# A nanobody against a Prochlorococcus YlxR domain-containing protein

The nanobody covers a mixed surface on this YlxR domain-containing protein: a partly hydrophobic strand region, a helix bearing both nonpolar and charged side chains, and neighbouring loops, including the C-terminal tail.

Target sequence: MIQQRPVLRICISCRKTYDRKNLLKITKDHKQGIMFHKGMGRSAYICKSNKCYSDSKIKKKLQKALKTFLEPQFIEIFEKEITSYNDYPIEGI

Starting nanobody: QVQLQESGGGLVQAGGSLRLSCAVSGITISHYLYYWYRQAPGKQRELVAIIGTVGVTAYADSAKGRFTISRDNTKNTVYLQMDNLKPEDTAVYYCNADNRYGDYWGQGTQVTVSS

Predicted starting complex, target first:
């Protein structure tokens, strides 16, 4: 009978706590490499606020949270996915 | 139904080229990130390339300079151009599409590079 509680995570940019489903996830999967939305391993989360979209230190924060170097191309994908993340309807049902 | 269908694999000599295709149906191609993964016998599946929803690309170290991921939204197809192939590129190659709501995989296509 216990209701499913939201899974809470901290945004790496603003350090506020959000329901994980409202955050963009990036993972350094030990075996498969960088994954978005999925994966097992060290993960970082960012909320969808305008302040966090424009965080000039996001590269350093991501690398610290994932404890790995991220090549610029992965950072660029992450930054662009933040700005486009909410615009798509649910599909495939 | 959502389908990702890979094609274009086969046998090629080292130094040669192949172009893999991933035909996408049942979803809007531009709403997803696309990945190519590969898995050689006895090894774990590994990332090869990513293309984001707005077209920014990234590559694993083993693929840089030799492989190019691309997407043609009008043909509903994602591609992996593989040049200067090496025997260590031999693997089953998988197309994967994901976003916040869905995570879809193709069946894979075999690439075999002979020395």
């Amino acid at each position: 009978m216990i209701q499913q509680r939201p899974v809470l995570r901290i945004c790496i940019s603003c350090r506020k706590t959000y329901d994980r489903k409202n955050l963009l996830k990036i993972t350094k999967d030990h075996k498969q490499g960088i994954m978005f939305h999925k994966g097992m391993g060290r993960s970082a989360y960012i909320c969808k606020s305008n302040k966090c979209y424009s965080d000039s230190k996001i590269k350093k924060k991501l690398q610290k949270a994932l404890k790995t170097f991220l090549e610029p191309q992965f950072i660029e994908i992450f930054e662009k996915e933040i700005t486009s993340y909410n615009d798509y309807p649910i599909e495939g049902i | 139904q959502v389908q990702l269908q890979e094609s274009g694999g086969g046998l090629v000599q080292a130094g040669g080229s192949l172009r893999l295709s991933c035909a996408v149906s049942g979803i809007t191609i531009s709403h997803y990130l696309y990945y190519w993964y590969r898995q050689a016998p006895g090894k774990q599946r590994e990332l090869v390339a990513i293309i984001g929803t707005v077209g920014v690309t990234a590559y694993a170290d083993s693929a840089k300079g030799r492989f190019t991921i691309s997407r043609d939204n009008t043909k509903n197809t994602v591609y992996l151009q593989m040049d200067n192939l090496k025997p260590e590129d031999t693997a089953v190659y998988y197309c994967n599409a994901d976003n916040r709501y869905g995570d879809y995989w193709g069946q894979g296509t075999q690439v075999t590079v002979s020395s």

Every structure and binding change here is computed, and none is measured in a laboratory. Residues belong to the binder unless labelled as the target's, and numbering is sequential along each chain, not by an antibody scheme. Each round mutates the incumbent, the best design so far, which stays unless a replacement is stated.

## CDR2 and CDR3 across the helix and loops

Round 1. Val56 rests on target Glu76 and Ile77, while Asp98 touches target His37 and forms a salt bridge with target Lys38. Suppose Val56Lys and Asp98Phe are present. Would the nanobody become a poorer binder?

Result: Yes, it is predicted to be far poorer. No reliable binding pose emerges. Losing the salt bridge may contribute, but the two mutations' effects cannot be separated.

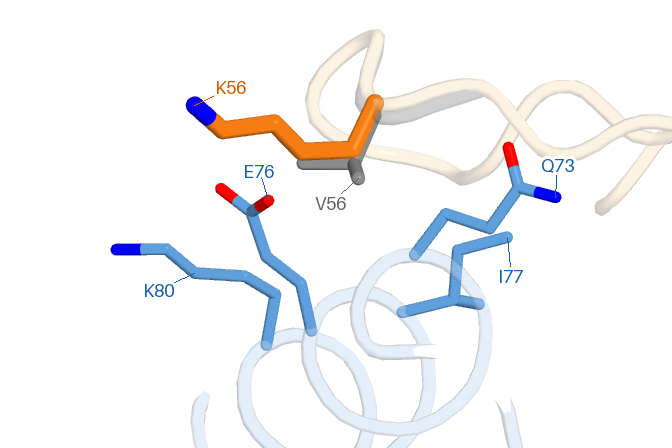
Val56Lys overlaid on the incumbent's pose, with the old side chain gray, the new one orange, and target Gln73, Glu76, Ile77 and Lys80 blue. In every panel, a dashed line is a polar contact in that particular model; some don't hold up in repeat predictions, and the text doesn't count them.

Round 2. Asn99 grazes target His37. Arg100 hydrogen-bonds to the target's Lys21 backbone, touches its Tyr85 and lies near its like-charged Lys48. Is Asn99Phe with Arg100Thr a gain or a loss for binding?

Result: A large predicted loss. The variant cannot be placed with confidence, possibly because threonine lacks arginine's reach, though the phenylalanine could also interfere.

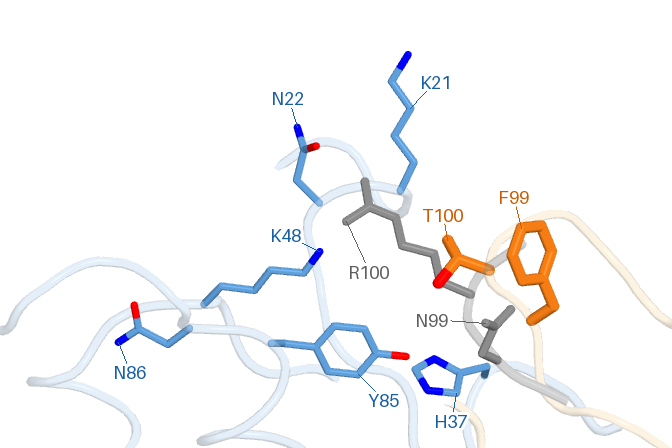
Arg100Thr and Asn99Phe near target Lys21, His37, Lys48 and Tyr85.

Round 3. Tyr104 brushes Glu91 and Gly92 in the target's tail. If Tyr104Trp is made, would the nanobody lose grip?

Result: No, its predicted grip tightens, and this variant becomes the incumbent. Trp104 lies against target Gly92, and Arg45 gains packing against target Gln32. A broader ring plausibly covers glycine's exposed backbone better.

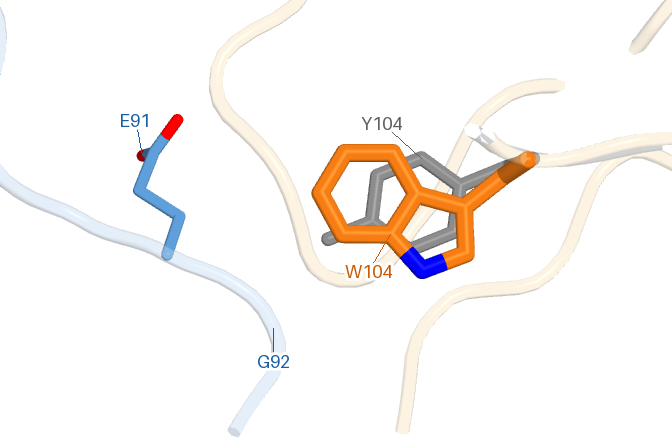
Tyr104Trp beside target Glu91 and Gly92.

Round 4. Val56 now contacts target Glu76, Ile77 and Lys80. Suppose Val56Ala is present. Would binding be poorer?

Result: No, it is predicted to be about as good as before. Alanine retains target Glu76 and Ile77 but misses target Lys80, and Arg45 loses its new packing. Valine's extra bulk seems dispensable.

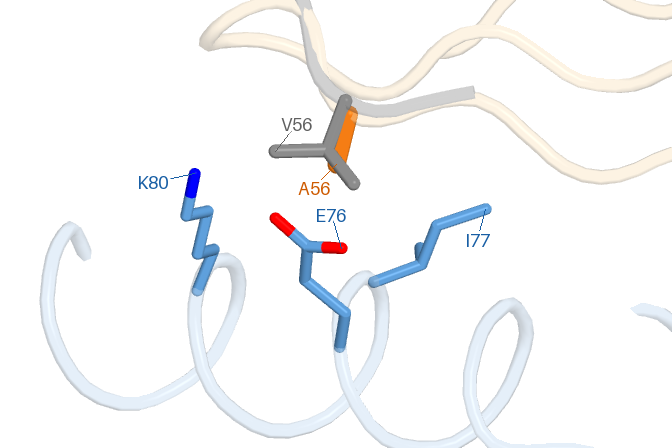
Val56Ala against target Glu76, Ile77 and Lys80.

## Around the target's strand and helix

Round 5. Leu33 in CDR1 nestles against target Phe36 and Glu81, and the Tyr59 backbone hydrogen-bonds to target Gln73. Is Leu33Val with Tyr59His a gain or a loss?

Result: A loss, by prediction. His59 preserves the backbone bond, whereas Val33 only skims its partners. The shorter side chain is the likelier cause, though neither mutation is tested alone.

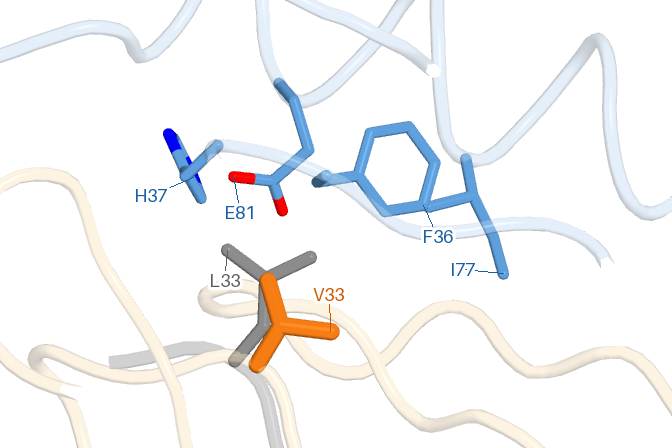
Leu33Val among target Phe36, His37, Ile77 and Glu81.

Round 6. Thr53 hydrogen-bonds to target Glu81 through both backbone and side chain, and Tyr101 leans on target Ile90. With Thr53Arg and Tyr101Leu, would the nanobody lose grip?

Result: Yes, its modelled grip loosens greatly. Arg53 keeps only the backbone bond, Leu101 touches target Asp87 and Ile90, and Tyr35 loses its bond to the target's Phe36 backbone. An opposite charge may be no substitute for a well-placed hydroxyl, although Leu101 could share the blame.

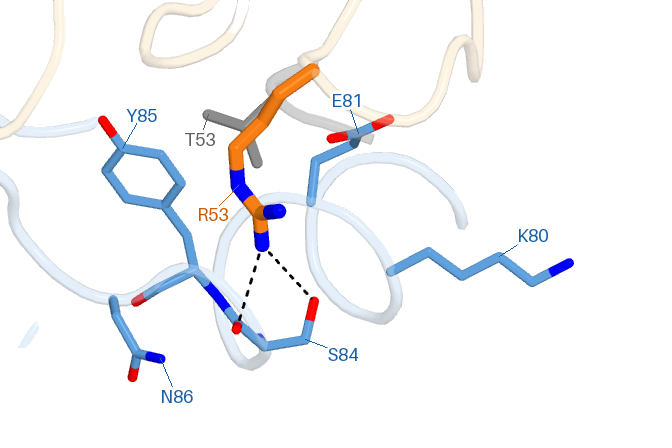
Thr53Arg near target Lys80, Glu81, Ser84 and Tyr85.

Round 7. Tyr35 touches target Phe36 and bonds to its backbone. Arg100 now hydrogen-bonds to target Lys21 and Tyr85 and pairs with target Asp87. Suppose Tyr35Arg and Arg100Gly are present. Would this be a poorer binder?

Result: Yes, a far poorer one in the prediction. No dependable pose appears, perhaps because two sets of polar contacts are disturbed together.

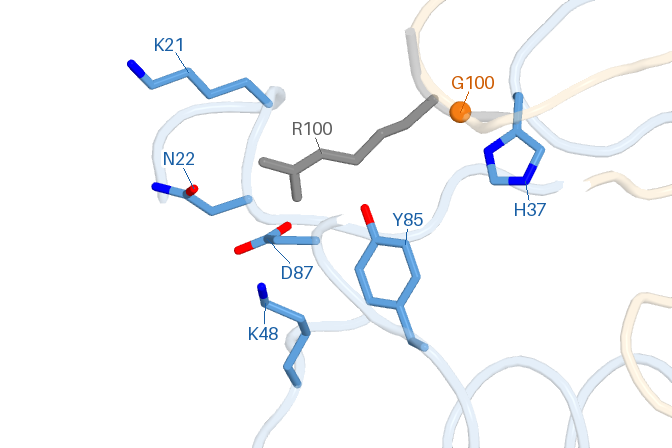
Arg100Gly overlaid on the incumbent's pose, near target Lys21, Lys48, Tyr85 and Asp87.

Round 8. Val54 in CDR2 sits against target Lys80. Would you call Val54Gln a gain or a loss?

Result: Seemingly neither; the prediction is a wash. Gln54 reaches target Lys80 and Ser84, and Tyr35 bonds to target Lys38, while Arg45 loses packing against target Gln32. These small changes may cancel.

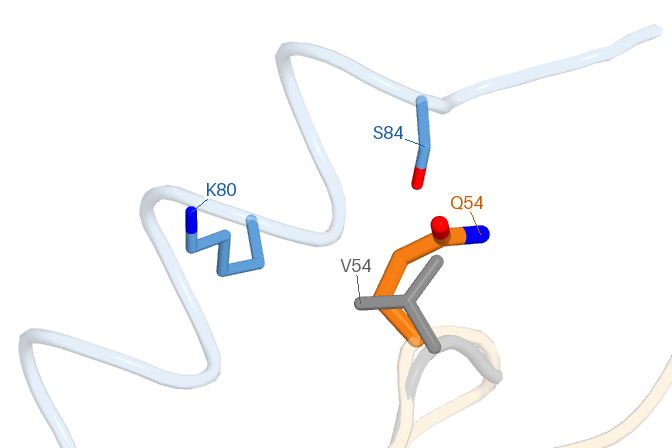
Val54Gln beside target Lys80 and Ser84.

Round 9. Ser30 scarcely meets target Tyr88, while Tyr35 bonds to the target's Phe36 backbone. If Ser30Ala and Tyr35Phe are made, would the grip loosen?

Result: Yes, the predicted grip loosens sharply, and the pose becomes uncertain. Each mutation removes a hydroxyl. Tyr35's probably matters more because it has a bonding partner on the target, but the pair does not prove this.

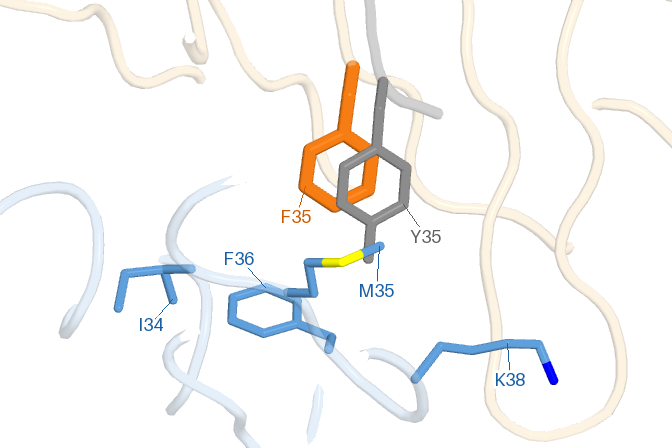
Tyr35Phe alongside target Ile34, Met35, Phe36 and Lys38.

Round 10. Val56 touches target Glu76, Ile77 and Lys80, and Asp98 contacts target His37 and pairs with target Lys38. Suppose Val56Ala and Asp98Asn are present. Would binding be poorer?

Result: No, it is predicted to be better, and both mutations join the incumbent. Ala56 keeps target Glu76 and Ile77. Asn98 still touches target Lys38 and now hydrogen-bonds to the target's Phe36 backbone, although Leu47 loses its backbone bond to target Gln32. Since Val56Ala alone is neutral, the gain points to Asn98, whose amide can donate a hydrogen bond that aspartate cannot.

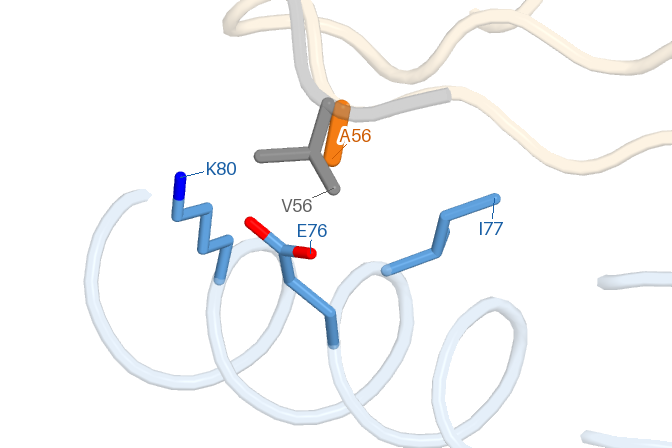
Val56Ala with target Glu76, Ile77 and Lys80.

Round 11. Ala58 lies against Gln73 and Phe74 on the target's helix. Is Ala58Asp a gain or a loss?

Result: A large computed loss. Asp58 hardly engages the helix, Tyr59 loses its backbone bond to target Gln73, and Ala56 leaves target Glu76. A carboxylate probably fits poorly in this close, partly nonpolar spot.

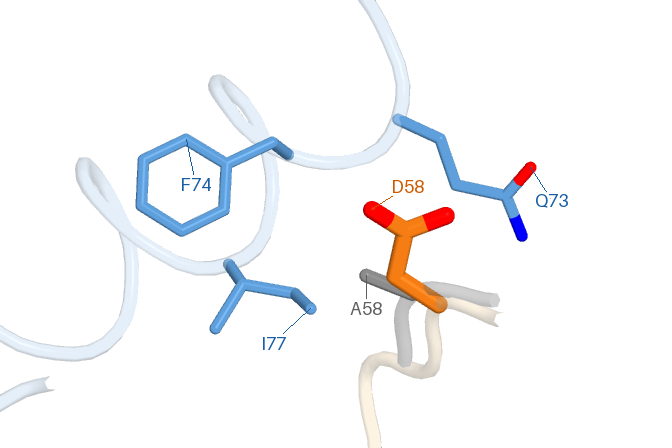
Ala58Asp facing target Gln73, Phe74 and Ile77.

## The CDRs from the target's tail to its core

Round 12. Tyr32 hydrogen-bonds to target Glu91, and Thr53 to target Glu81. If Tyr32Trp and Thr53Ile are made, would the nanobody lose grip?

Result: Yes, a much looser grip is expected. No convincing pose is found. Both mutations remove hydroxyls facing glutamates, so either could be responsible.

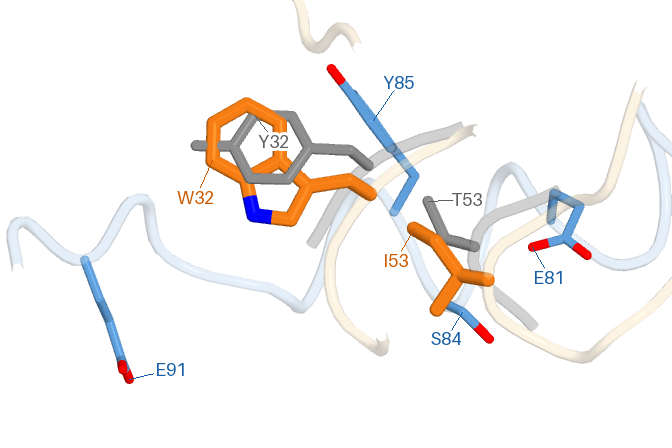
Thr53Ile and Tyr32Trp with target Glu81, Ser84, Tyr85 and Glu91.

Round 13. Thr57 skims target Gln73 and Ile77, while Asn98 bonds to the target's Phe36 backbone and touches its Lys38. Suppose Thr57Tyr and Asn98Leu are present. Would this be a poorer binder?

Result: Yes, far poorer as modelled. Tyr57 remains marginal, and Leu98 touches target His37 and Lys38 without the hydrogen bond. Arg45 also loses its bond to target Gln32. This fits a preference for polarity at position 98, without clearing Tyr57.

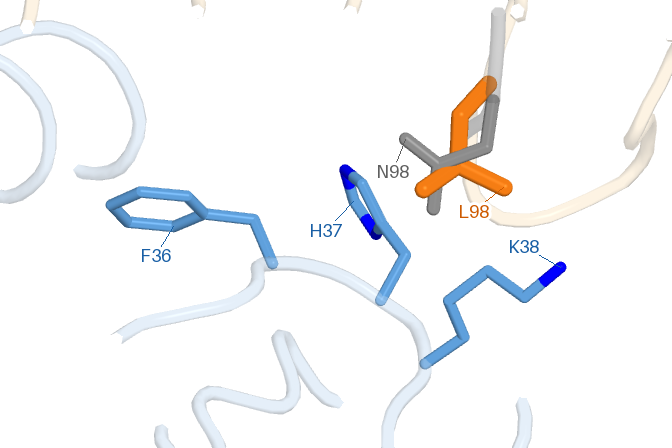
Asn98Leu beside target Phe36, His37 and Lys38.

Round 14. Tyr101 rests on target Ile90. Is Tyr101Asn a gain or a loss, in your view?

Result: Seemingly neither, with predicted binding about unchanged. Asn101 keeps that contact and bonds to the target's Tyr88 backbone, while Val54 loses contact with target Ser84. The large ring appears unnecessary.

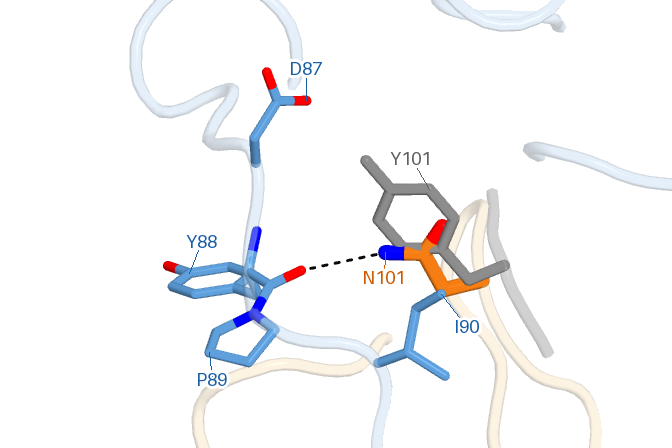
Tyr101Asn along target Asp87, Tyr88, Pro89 and Ile90.

Round 15. Val54 touches target Lys80 and Ser84, and Tyr101 touches target Ile90. With Val54Gln and Tyr101His, would the grip loosen?

Result: No, the predicted grip tightens, and both mutations enter the incumbent. Gln54 retains target Lys80 and hydrogen-bonds to target Tyr88, while His101 retains target Ile90. Arg100 gains a bond to target Asn86 but leaves both target Asp87 and the like-charged target Lys48. A better fit to the tail may explain the gain. Val54Gln alone is neutral on an earlier incumbent, so neither mutation earns sole credit.

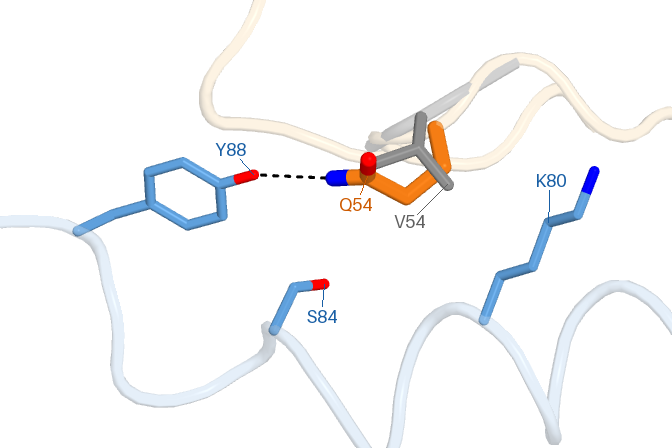
Val54Gln near target Lys80, Ser84 and Tyr88.

Round 16. Ala58 contacts target Gln73 and Phe74, and Trp104 now only brushes target Glu91 and Gly92. Is Ala58Phe with Trp104Ser a gain or a loss?

Result: A large predicted loss. Phe58 adds contact with target Glu71, but Ser104 has no stable partner, and Thr53 and Gln54 lose target Tyr88. Added bulk at 58 may shift the binder, or removing the ring at 104 may release the tail.

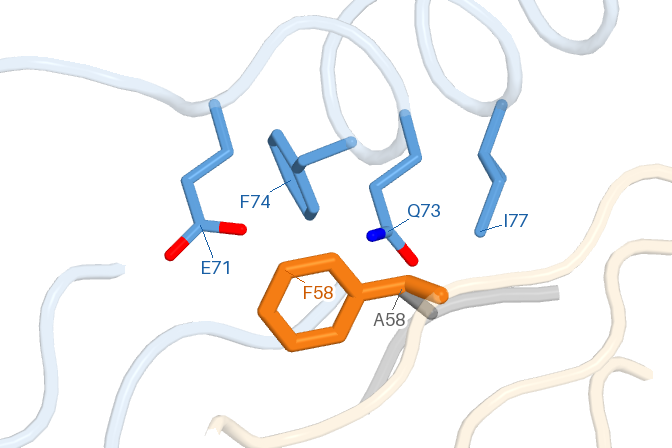
Ala58Phe against target Glu71, Gln73, Phe74 and Ile77.

## The whole interface

The best design comes from round 15 and carries Val54Gln, Val56Ala, Asp98Asn, Tyr101His and Tyr104Trp. Its predicted binding is far better than the starting nanobody's, and its interface is modelled with confidence.

Final sequence: QVQLQESGGGLVQAGGSLRLSCAVSGITISHYLYYWYRQAPGKQRELVAIIGTQGATAYADSAKGRFTISRDNTKNTVYLQMDNLKPEDTAVYYCNANNRHGDWWGQGTQVTVSS

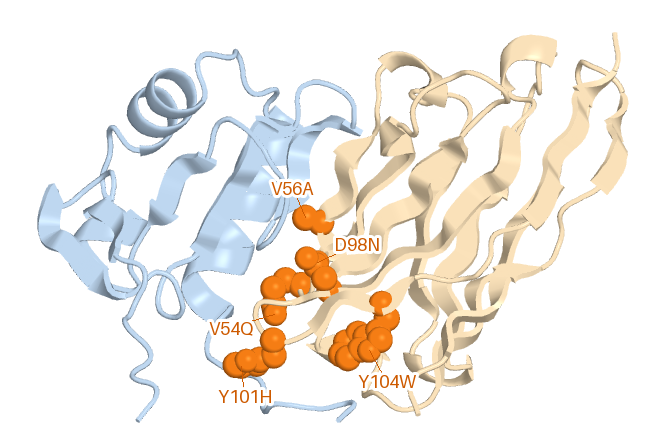
The final complex, with the target pale blue, the binder pale orange and side chains that differ from the start as orange spheres.

The predictions favor precisely placed polar groups: Tyr35 and Asn98 at the target's Phe36 backbone, Thr53 at its Glu81, Tyr32 at its Glu91, and the long Arg100 among its loops. For packing, they favor leucine at 33, a small nonpolar residue at 58 and tryptophan at 104. Position 56 accepts valine or alanine, and Gln54 with His101 suits the tail.

They disfavor aspartate at 58. With less certainty, because the evidence comes from paired mutations, they also argue against bulk at 58, hydrophobic residues at 98, shortening Leu33 or Arg100, and removing the hydroxyls at 32, 35 or 53.